Engineer: The target is shikimate dehydrogenase from Porphyromonas: MRVTRKYGLIGKGISYSRSPEIWQELWQKEGVGDCSFEIIDTDNPQSIIQQFRLDPSWYGLMVTTPYKETVLPLLDTLSIEAQEVGAVNAIAKSNGSLIGYNTDIAGFLAPLEGYLLEGNALVLGSGGASKAVRYALKSIGMNVAIVSRSPREGELSYNEVTTSYLASTRIIVNATPLGGPLFPDRCPDIPYSALTDKHILYDLSYLPPLRFLSVAPATCIKINGEDMLRAQAGVANGIFQRLGK

The starting binder is a 126-residue nanobody: QVQLVESGGGLVQAGGSLRLSCAASGRTLSIRNVGWYRQAPGKQRELVAAIARGGDTVYGDFVKGRFTISRGNAKNTVYLQMNSLSVEDTAVYYCAATLSILTYEELRDLSSYDYWGQGTQVTVSS

Here is the predicted structure of the unmutated complex.
């Protein structure tokens, strides 16, 4: 089968990405054989986006760190959720126009379907990934606090995440690199012994050792980033197929 | 699967107010946007209001500030507060939901909505 539809992921320092295999699995399940997915590790996302606009063989671009916010001025239109978050992880093309989407919100929420989600939410870390997660949790009615080492107004320090605070917390999201492959012997500084079966621990990382999850009691509900990674790609593929020409 | 159930319709005098509710059940975390449409006898279904997951709203031109769409605390219920009602507001009001990620232009389009309620009658008497 000849490749007739090209897709890619743009970012910097992303040779490790599992996106090519995830997208091939997605297309295999759908019986699609004419699509390709490449990693585009670049210092110049503007050049790649211009090529995407002009070359009809390109059908979609995924966007990751560090470009999710900086690509916005290069696009003609944003979806409602991308505009509200201020970040794009998928770029589609329709009638010469580039449309930015954010599928991370839907991807983040997918593994949470079926849980009762009342109470407070904590997001550990204040980096780029935390924007979509905060938006998603707020959109389902949770009170969300960001935890960081240097908290801004309205944020918490790690010292403020006490046993008493965790008693009213339903979900704790690790949006830091701690406990993943770059910092395998570390984890966010919270009182793990206070966690119970009423807590959902959600690590945005999907790569071992996932120490944030392994140090928590076995009775906790535990979600890693594998399901989010797959769900956001599925949503993006649906957008690309709807708009593809 | 998503199910939508409207309530709060009824008879009201001109100048009065009603609050419609739309309760969603099923796979509610997959819902992106919720809208209210209305249909008077012999007329086409038209947008009343829509609300995005993040709270942004759009309204039909005839609303002119009289109606307000909002989400409930649990976020699975959407309300339409209708004030200063007139006879021209008499219609069946339908709740609708989309699973698709939309632009603002698409939010106004009837064809964007995947699920529809059975409707609730609003009758405004003079």
């Amino acid at each position: 089968m000849r490749v007739t539809r090209k897709y890619g992921l743009i970012g910097k320092g992303i040779s490790y990405s599992r996106s090519p295999e995830i997208w091939q699995e997605l297309w295999q399940k759908e019986g699609v054989g004419d699509c390709s997915f490449e990693i585009i590790d670049t210092d110049n996302p503007q050049s790649i986006i211009q090529q995407f606009r002009l070359d009809p063989s390109w059908y979609g671009l995924m966007v990751t760190t560090p470009y999710k916010e900086t690509v916005l001025p290069l696009l003609d239109t944003l979806s409602i959720e991308a505009q509200e978050v201020g970040a794009v992880n998928a770029i589609a093309k329709s009638n010469g126009s580039l449309i930015g989407y954010n599928t991370d919100i839907a991807g983040f929420l997918a593994p949470l379907e079926g849980y009762l989600l009342e109470g407070n939410a904590l997001v550990l870390g204040s980096g780029g990934a935390s924007k979509a997660v905060r938006y998603a949790l707020k959109s389902i009615g949770m009170n969300v606090a960001i935890v960081s080492r240097s908290p801004r107004e309205g944020e918490l320090s790690y010292n403020e995440v006490t046993t008493s605070y965790l008693a009213s917390t339903r979900i704790i999201v690790n949006a830091t690199p701690l406990g993943g492959p770059l910092f395998p012997d570390r984890c966010p500084d919270i009182p793990y012994s206070a966690l119970t079966d009423k807590h959902i621990l959600y690590d945005l990382s999907y790569l071992p050792p996932l120490r944030f999850l392994s140090v928590a009691p076995a009775t906790c509900i535990k979600i890693n980033g594998e399901d989010m990674l797959r769900a956001q790609a599925g949503v993006a593929n649906g957008i690309f197929q709807r708009l593809g020409k | 699967q998503v199910q939508l159930v409207e309530s709060g319709g009824g008879l009201v005098q001109a100048g009065g107010s009603l609050r419609l509710s739309c309760a969603a059940s099923g796979r509610t975390l997959s819902i992106r946007n919720v809208g209210w449409y209305r249909q008077a006898p012999g007329k086409q279904r038209e947008l009343v209001a829509a609300i995005a997951r993040g709270g942004d709203t759009v309204y039909g031109d005839f609303v002119k500030g009289r109606f307000t769409i909002s989400r409930g605390n649990a976020k699975n219920t959407v309300y339409l507060q209708m004030n200063s009602l007139s006879v021209e507001d008499t219609a069946v009001y339908y709740c609708a939901a989309t699973l698709s990620i939309l632009t603002y232009e698409e939010l106004r389009d009837l064809s964007s909505y995947d699920y529809w309620g059975q409707g609730t009658q609003v009758t405004v008497s003079s």

Where does it sit?

Analyst: On a largely helical patch. Numbering each chain sequentially, CDR1 meets target Glu81, Glu113 and Ile140, CDR2 reaches target Glu84 and Ser139, and CDR3 spans target Ile80, Tyr101 and Arg242. Every structure and outcome here is a computed prediction, not a measurement.

Engineer: Call the best design so far the parent. Characterise the binding outcome of its mutation p.Arg27His.

Analyst: Predicted binding is unchanged, so the parent stays. In CDR1, arginine grazes target Glu113, while histidine rests against target Leu116. Hydrogen bonds to target Ser139 and Glu84 disappear without evident net cost.

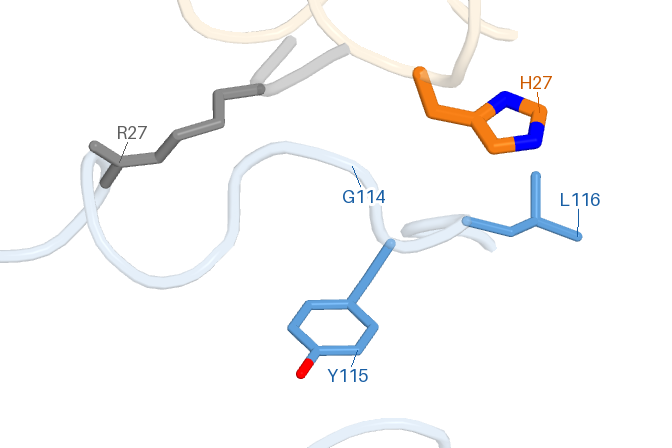
The p.Arg27His site, old side chain gray and overlaid on the new pose, new side chain orange, and target Gly114, Tyr115 and Leu116 blue. Only one of the repeated predictions is pictured each time, with dashes for its possible hydrogen bonds; only those that persist from model to model count as bonds in the text.

Engineer: I need a binder at least as good as the parent. Does p.Arg32Met clear that bar?

Analyst: No, it is predicted to fall short. This CDR1 arginine forms a salt bridge with target Glu81 and touches target Ala106, whereas methionine finds no steady partner. Neighbouring contacts with target Leu112 and Glu113 also go, and binder Arg53 taking over the bridge apparently cannot compensate.

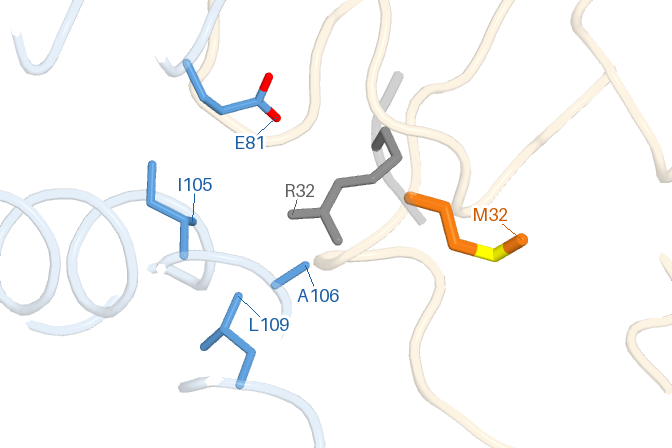
The p.Arg32Met site with target Glu81 and Ala106.

Engineer: Is p.Gly54Ser deleterious to binding?

Analyst: No, it is modelled as neutral. This CDR2 position loses its backbone hydrogen bond to target Tyr135. Bonds to target Ser139 and Glu84 go too, perhaps offset by new ones to target Glu113 and Arg242.

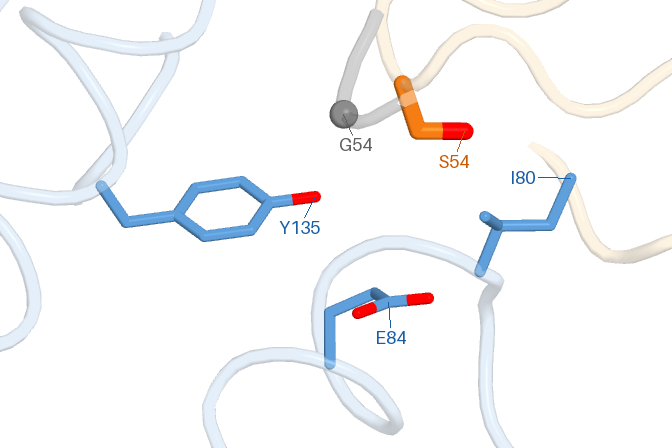
The p.Gly54Ser site with target Ile80, Glu84 and Tyr135.

Engineer: Characterise the outcome of p.Asp56Ser.

Analyst: Predicted binding improves, and this mutant becomes the parent. The CDR2 aspartate hydrogen-bonds to target Glu84 through its backbone, but puts two negative charges close together. Serine also bonds to that glutamate, probably gaining by removing the repulsion.

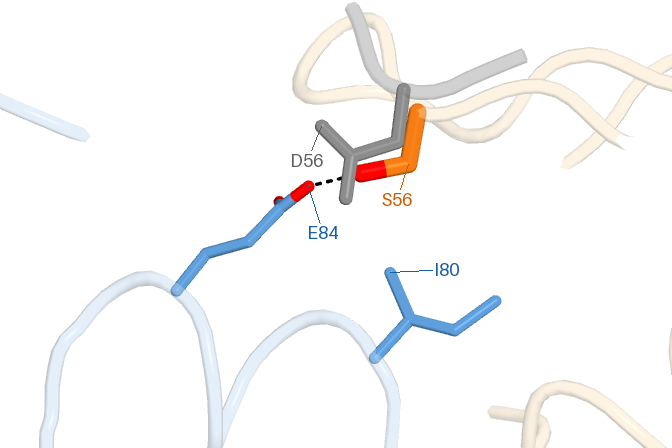
The p.Asp56Ser site with target Ile80 and Glu84.

Engineer: Is p.Arg53Thr at least as good as this parent?

Analyst: Yes, it is predicted to match it, and is not carried forward. CDR2 trades arginine's hydrogen bond and packing with target Ser139 for threonine's hydrogen bond to target Glu81, seemingly an even exchange.

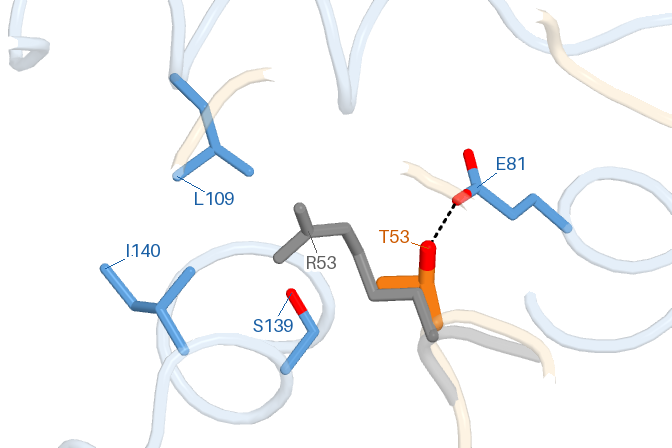
The p.Arg53Thr site with target Glu81 and Ser139.

Engineer: Is p.Arg32Leu deleterious?

Analyst: Yes, severely so in the prediction. Leucine loses the bridge to target Glu81 and holds no lasting contact. The pose shifts, and binder Thr28 and Leu29 lose their backbone hydrogen bonds to target Glu113. Like methionine, it seems to remove an anchor without supplying another.

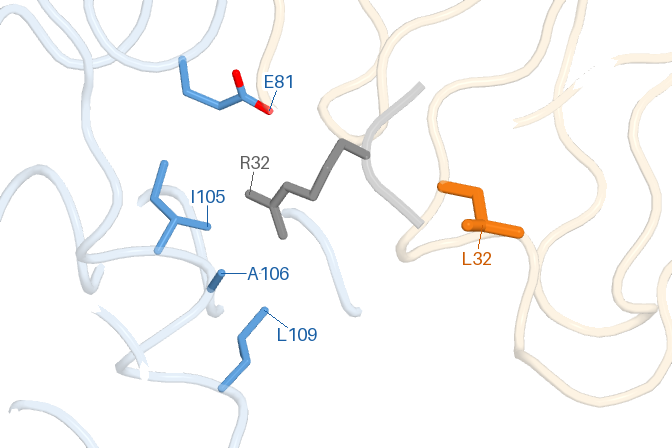
The p.Arg32Leu site with target Glu81 and Ala106.

Engineer: How does p.Ser56Asn affect binding?

Analyst: Computed binding is unchanged, so serine stays. Asparagine keeps a hydrogen bond to target Glu84 and adds contact with target Ile80. That fits the idea that an uncharged polar residue suits this spot.

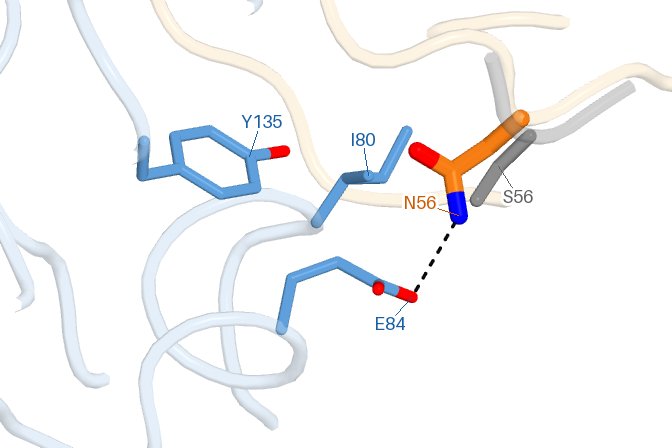
The p.Ser56Asn site with target Ile80 and Glu84.

Engineer: Does p.Glu106Met clear the parent's bar?

Analyst: No, it is predicted to fall far short. This CDR3 glutamate pairs with target Arg242, a salt bridge methionine cannot make. The bridge probably matters, though the mutant cannot be placed reliably enough to read its contacts.

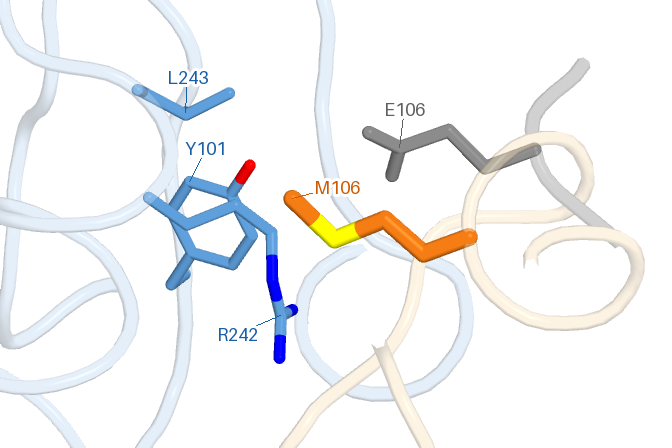
The p.Glu106Met site with target Tyr101 and Arg242.

Engineer: Is p.Ile101Ala deleterious?

Analyst: No, it is predicted to be advantageous, and joins Ser56 in the parent. In CDR3, isoleucine lies against target Tyr101, Thr103, Val235 and Ile239, while alanine only brushes the surface. Binder Glu106 gains a hydrogen bond to target Tyr101, and binder Arg32 replaces Arg53 in bonding to target Ser139. Less bulk may let the loops settle better.

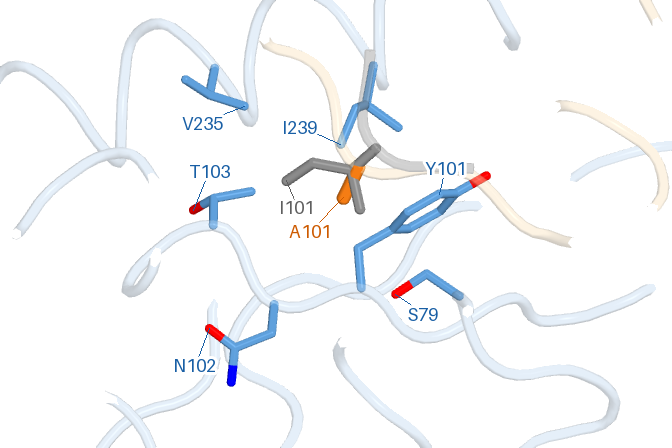
The p.Ile101Ala site with target Tyr101, Thr103, Val235 and Ile239.

Engineer: Characterise the outcome of p.Leu102Val.

Analyst: Predicted binding is impaired. Both residues make the same backbone-to-backbone hydrogen bond from CDR3 to target Ile80. Binder Arg32 loses its bond to target Ser139, but the local contacts do not explain the decline.

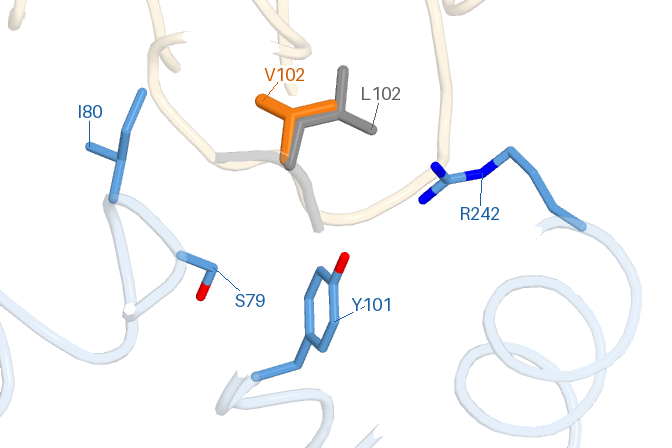
The p.Leu102Val site with target Ser79 and Ile80.

Engineer: Does p.Leu29His at least match the parent?

Analyst: No, modelled binding falls far short. This CDR1 leucine nestles among target Leu112, Glu113, Leu117 and Ile140. Histidine bonds to the backbone of target Tyr115, but gives up target Leu112, Ile140 and a backbone hydrogen bond to Glu113. Bonds to target Ser139 and Tyr101 also vanish. A polar ring probably suits this greasy patch poorly.

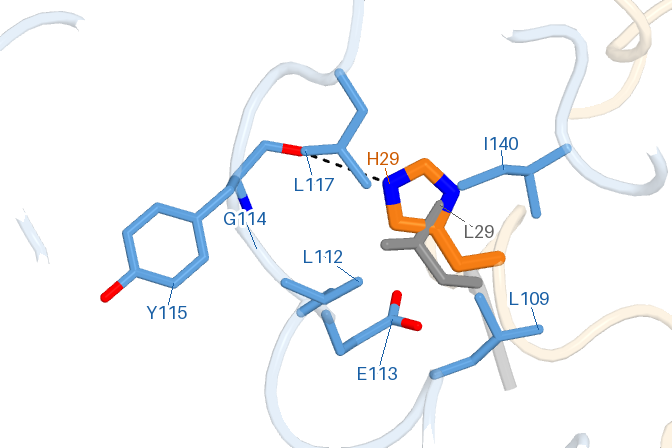
The p.Leu29His site with target Leu112, Glu113, Tyr115, Leu117 and Ile140.

Engineer: Is p.Arg32Tyr deleterious?

Analyst: No, it is computed to be advantageous, and this mutant becomes the parent. Arginine's links to target Glu81 and Ser139 give way to tyrosine packing against and hydrogen-bonding to target Glu113. The pose shifts: binder Thr28 and Leu29 lose their backbone bonds to that glutamate, while binder Thr28, Ser30 and Ile31 settle against target Leu117, Ile140 and Leu109, respectively. This repacking may be the compensation that methionine and leucine lack, although they sit in earlier parents.

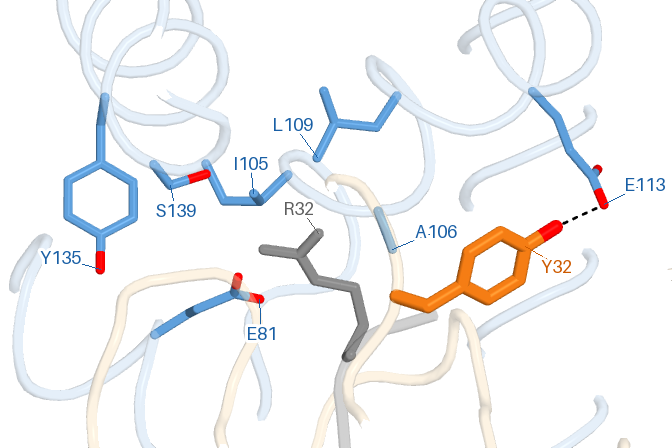
The p.Arg32Tyr site with target Glu81, Leu109, Glu113 and Ser139.

Engineer: What is the binding outcome of p.Ala101Lys?

Analyst: Predicted binding is greatly impaired, with no dependable pose to inspect. Alanine lightly touches several target residues, including Tyr101, Val235 and Arg242. A long, positive side chain may be crowded or repelled there.

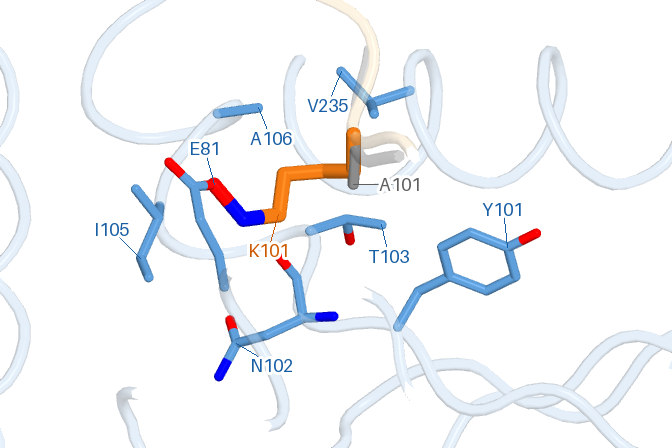
The p.Ala101Lys site with target Glu81, Tyr101 and Val235.

Engineer: With binder Tyr32 in place, does p.Leu102Val clear the bar?

Analyst: Yes, it is predicted to match the parent, which keeps leucine. The backbone bond to target Ile80 persists. Valine's earlier cost may depend on context, since this parent has no Arg32 bond to lose.

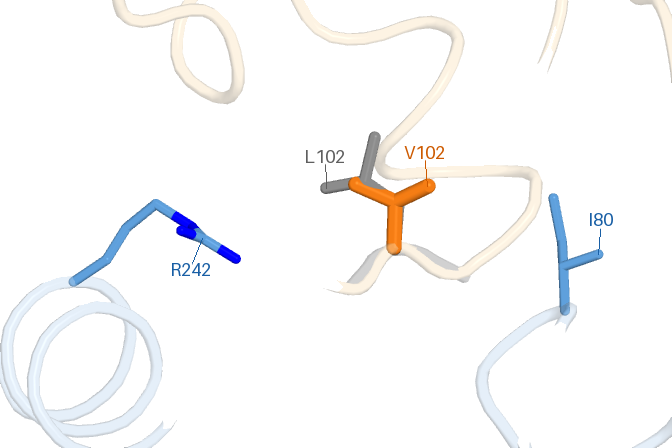
The p.Leu102Val site with target Ile80 and Arg242.

Engineer: Is p.Leu102Asp deleterious?

Analyst: Yes, it is predicted to be. Aspartate keeps the bond to target Ile80 and adds hydrogen bonds to target Ser79 and the backbone of target Glu81. However, its charge sits near that glutamate's, and repulsion plausibly outweighs the gains.

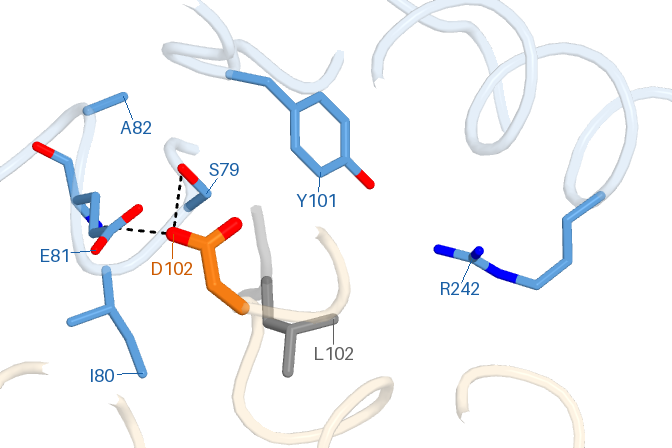
The p.Leu102Asp site with target Ser79, Ile80 and Glu81.

Engineer: Characterise the outcome of p.Leu99Tyr.

Analyst: Expected binding is unchanged, so leucine stays. This CDR3 residue touches target Ala110, and tyrosine extends the contact to target Ala106 and Val235. The ring seems to fit without adding benefit.

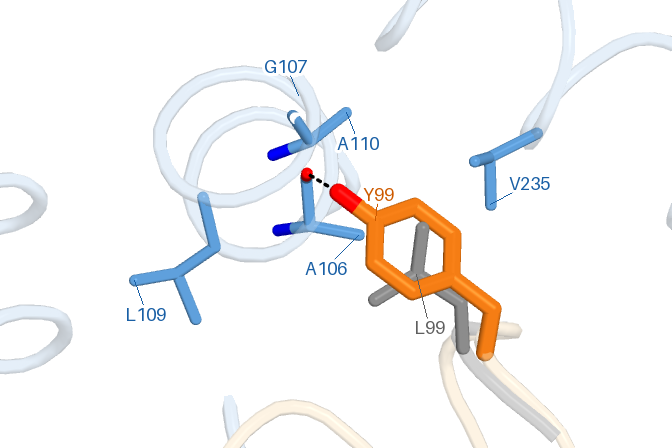
The p.Leu99Tyr site with target Ala106, Ala110 and Val235.

Engineer: Is p.Tyr32Phe at least as good as the parent?

Analyst: Yes, it matches it in the prediction, and tyrosine stays. Without the hydroxyl, phenylalanine loses the hydrogen bond to target Glu113 and only skims that residue. The aromatic ring therefore seems to matter more than the bond.

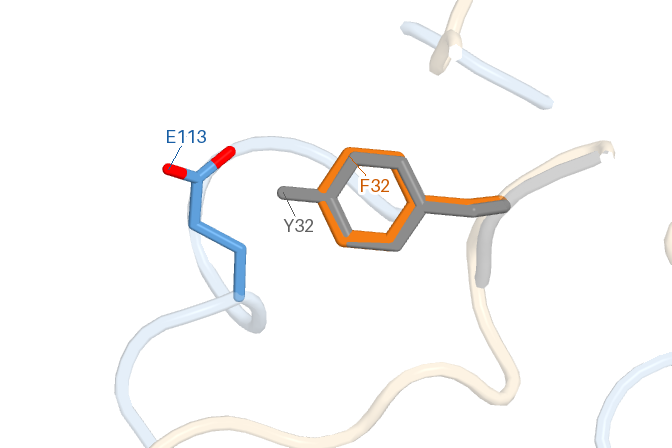
The p.Tyr32Phe site with target Glu113.

Engineer: Which design is best overall?

Analyst: The one carrying p.Arg32Tyr, p.Asp56Ser and p.Ile101Ala, predicted to bind far better than the start, with a confidently modelled interface: QVQLVESGGGLVQAGGSLRLSCAASGRTLSIYNVGWYRQAPGKQRELVAAIARGGSTVYGDFVKGRFTISRGNAKNTVYLQMNSLSVEDTAVYYCAATLSALTYEELRDLSSYDYWGQGTQVTVSS

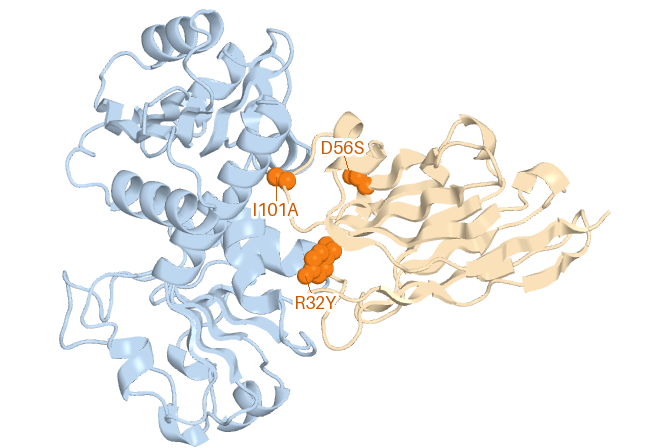
The final complex, target pale blue and binder pale orange, with binder Tyr32, Ser56 and Ala101 side chains as orange spheres.

Engineer: What does this target want from a binder?

Analyst: The predictions favor CDR1 covering target Leu109, Leu117 and Ile140, with an aromatic residue at binder position 32 beside target Glu113. In CDR2, they favor an uncharged hydrogen-bonding residue at 56. Binder Arg53 ends up paired with target Glu81, though threonine serves equally in an earlier parent. In CDR3, they favor a small residue at 101, a backbone bond from Leu102 to target Ile80, and glutamate at 106 facing target Arg242 and Tyr101.

They disfavor acids at binder positions 56 and 102, near the target's glutamates, along with methionine or leucine at 32, histidine at 29, lysine at 101 and methionine at 106. Extra contacts alone do not ensure better predicted binding, and a mutation's effect can change with its parent.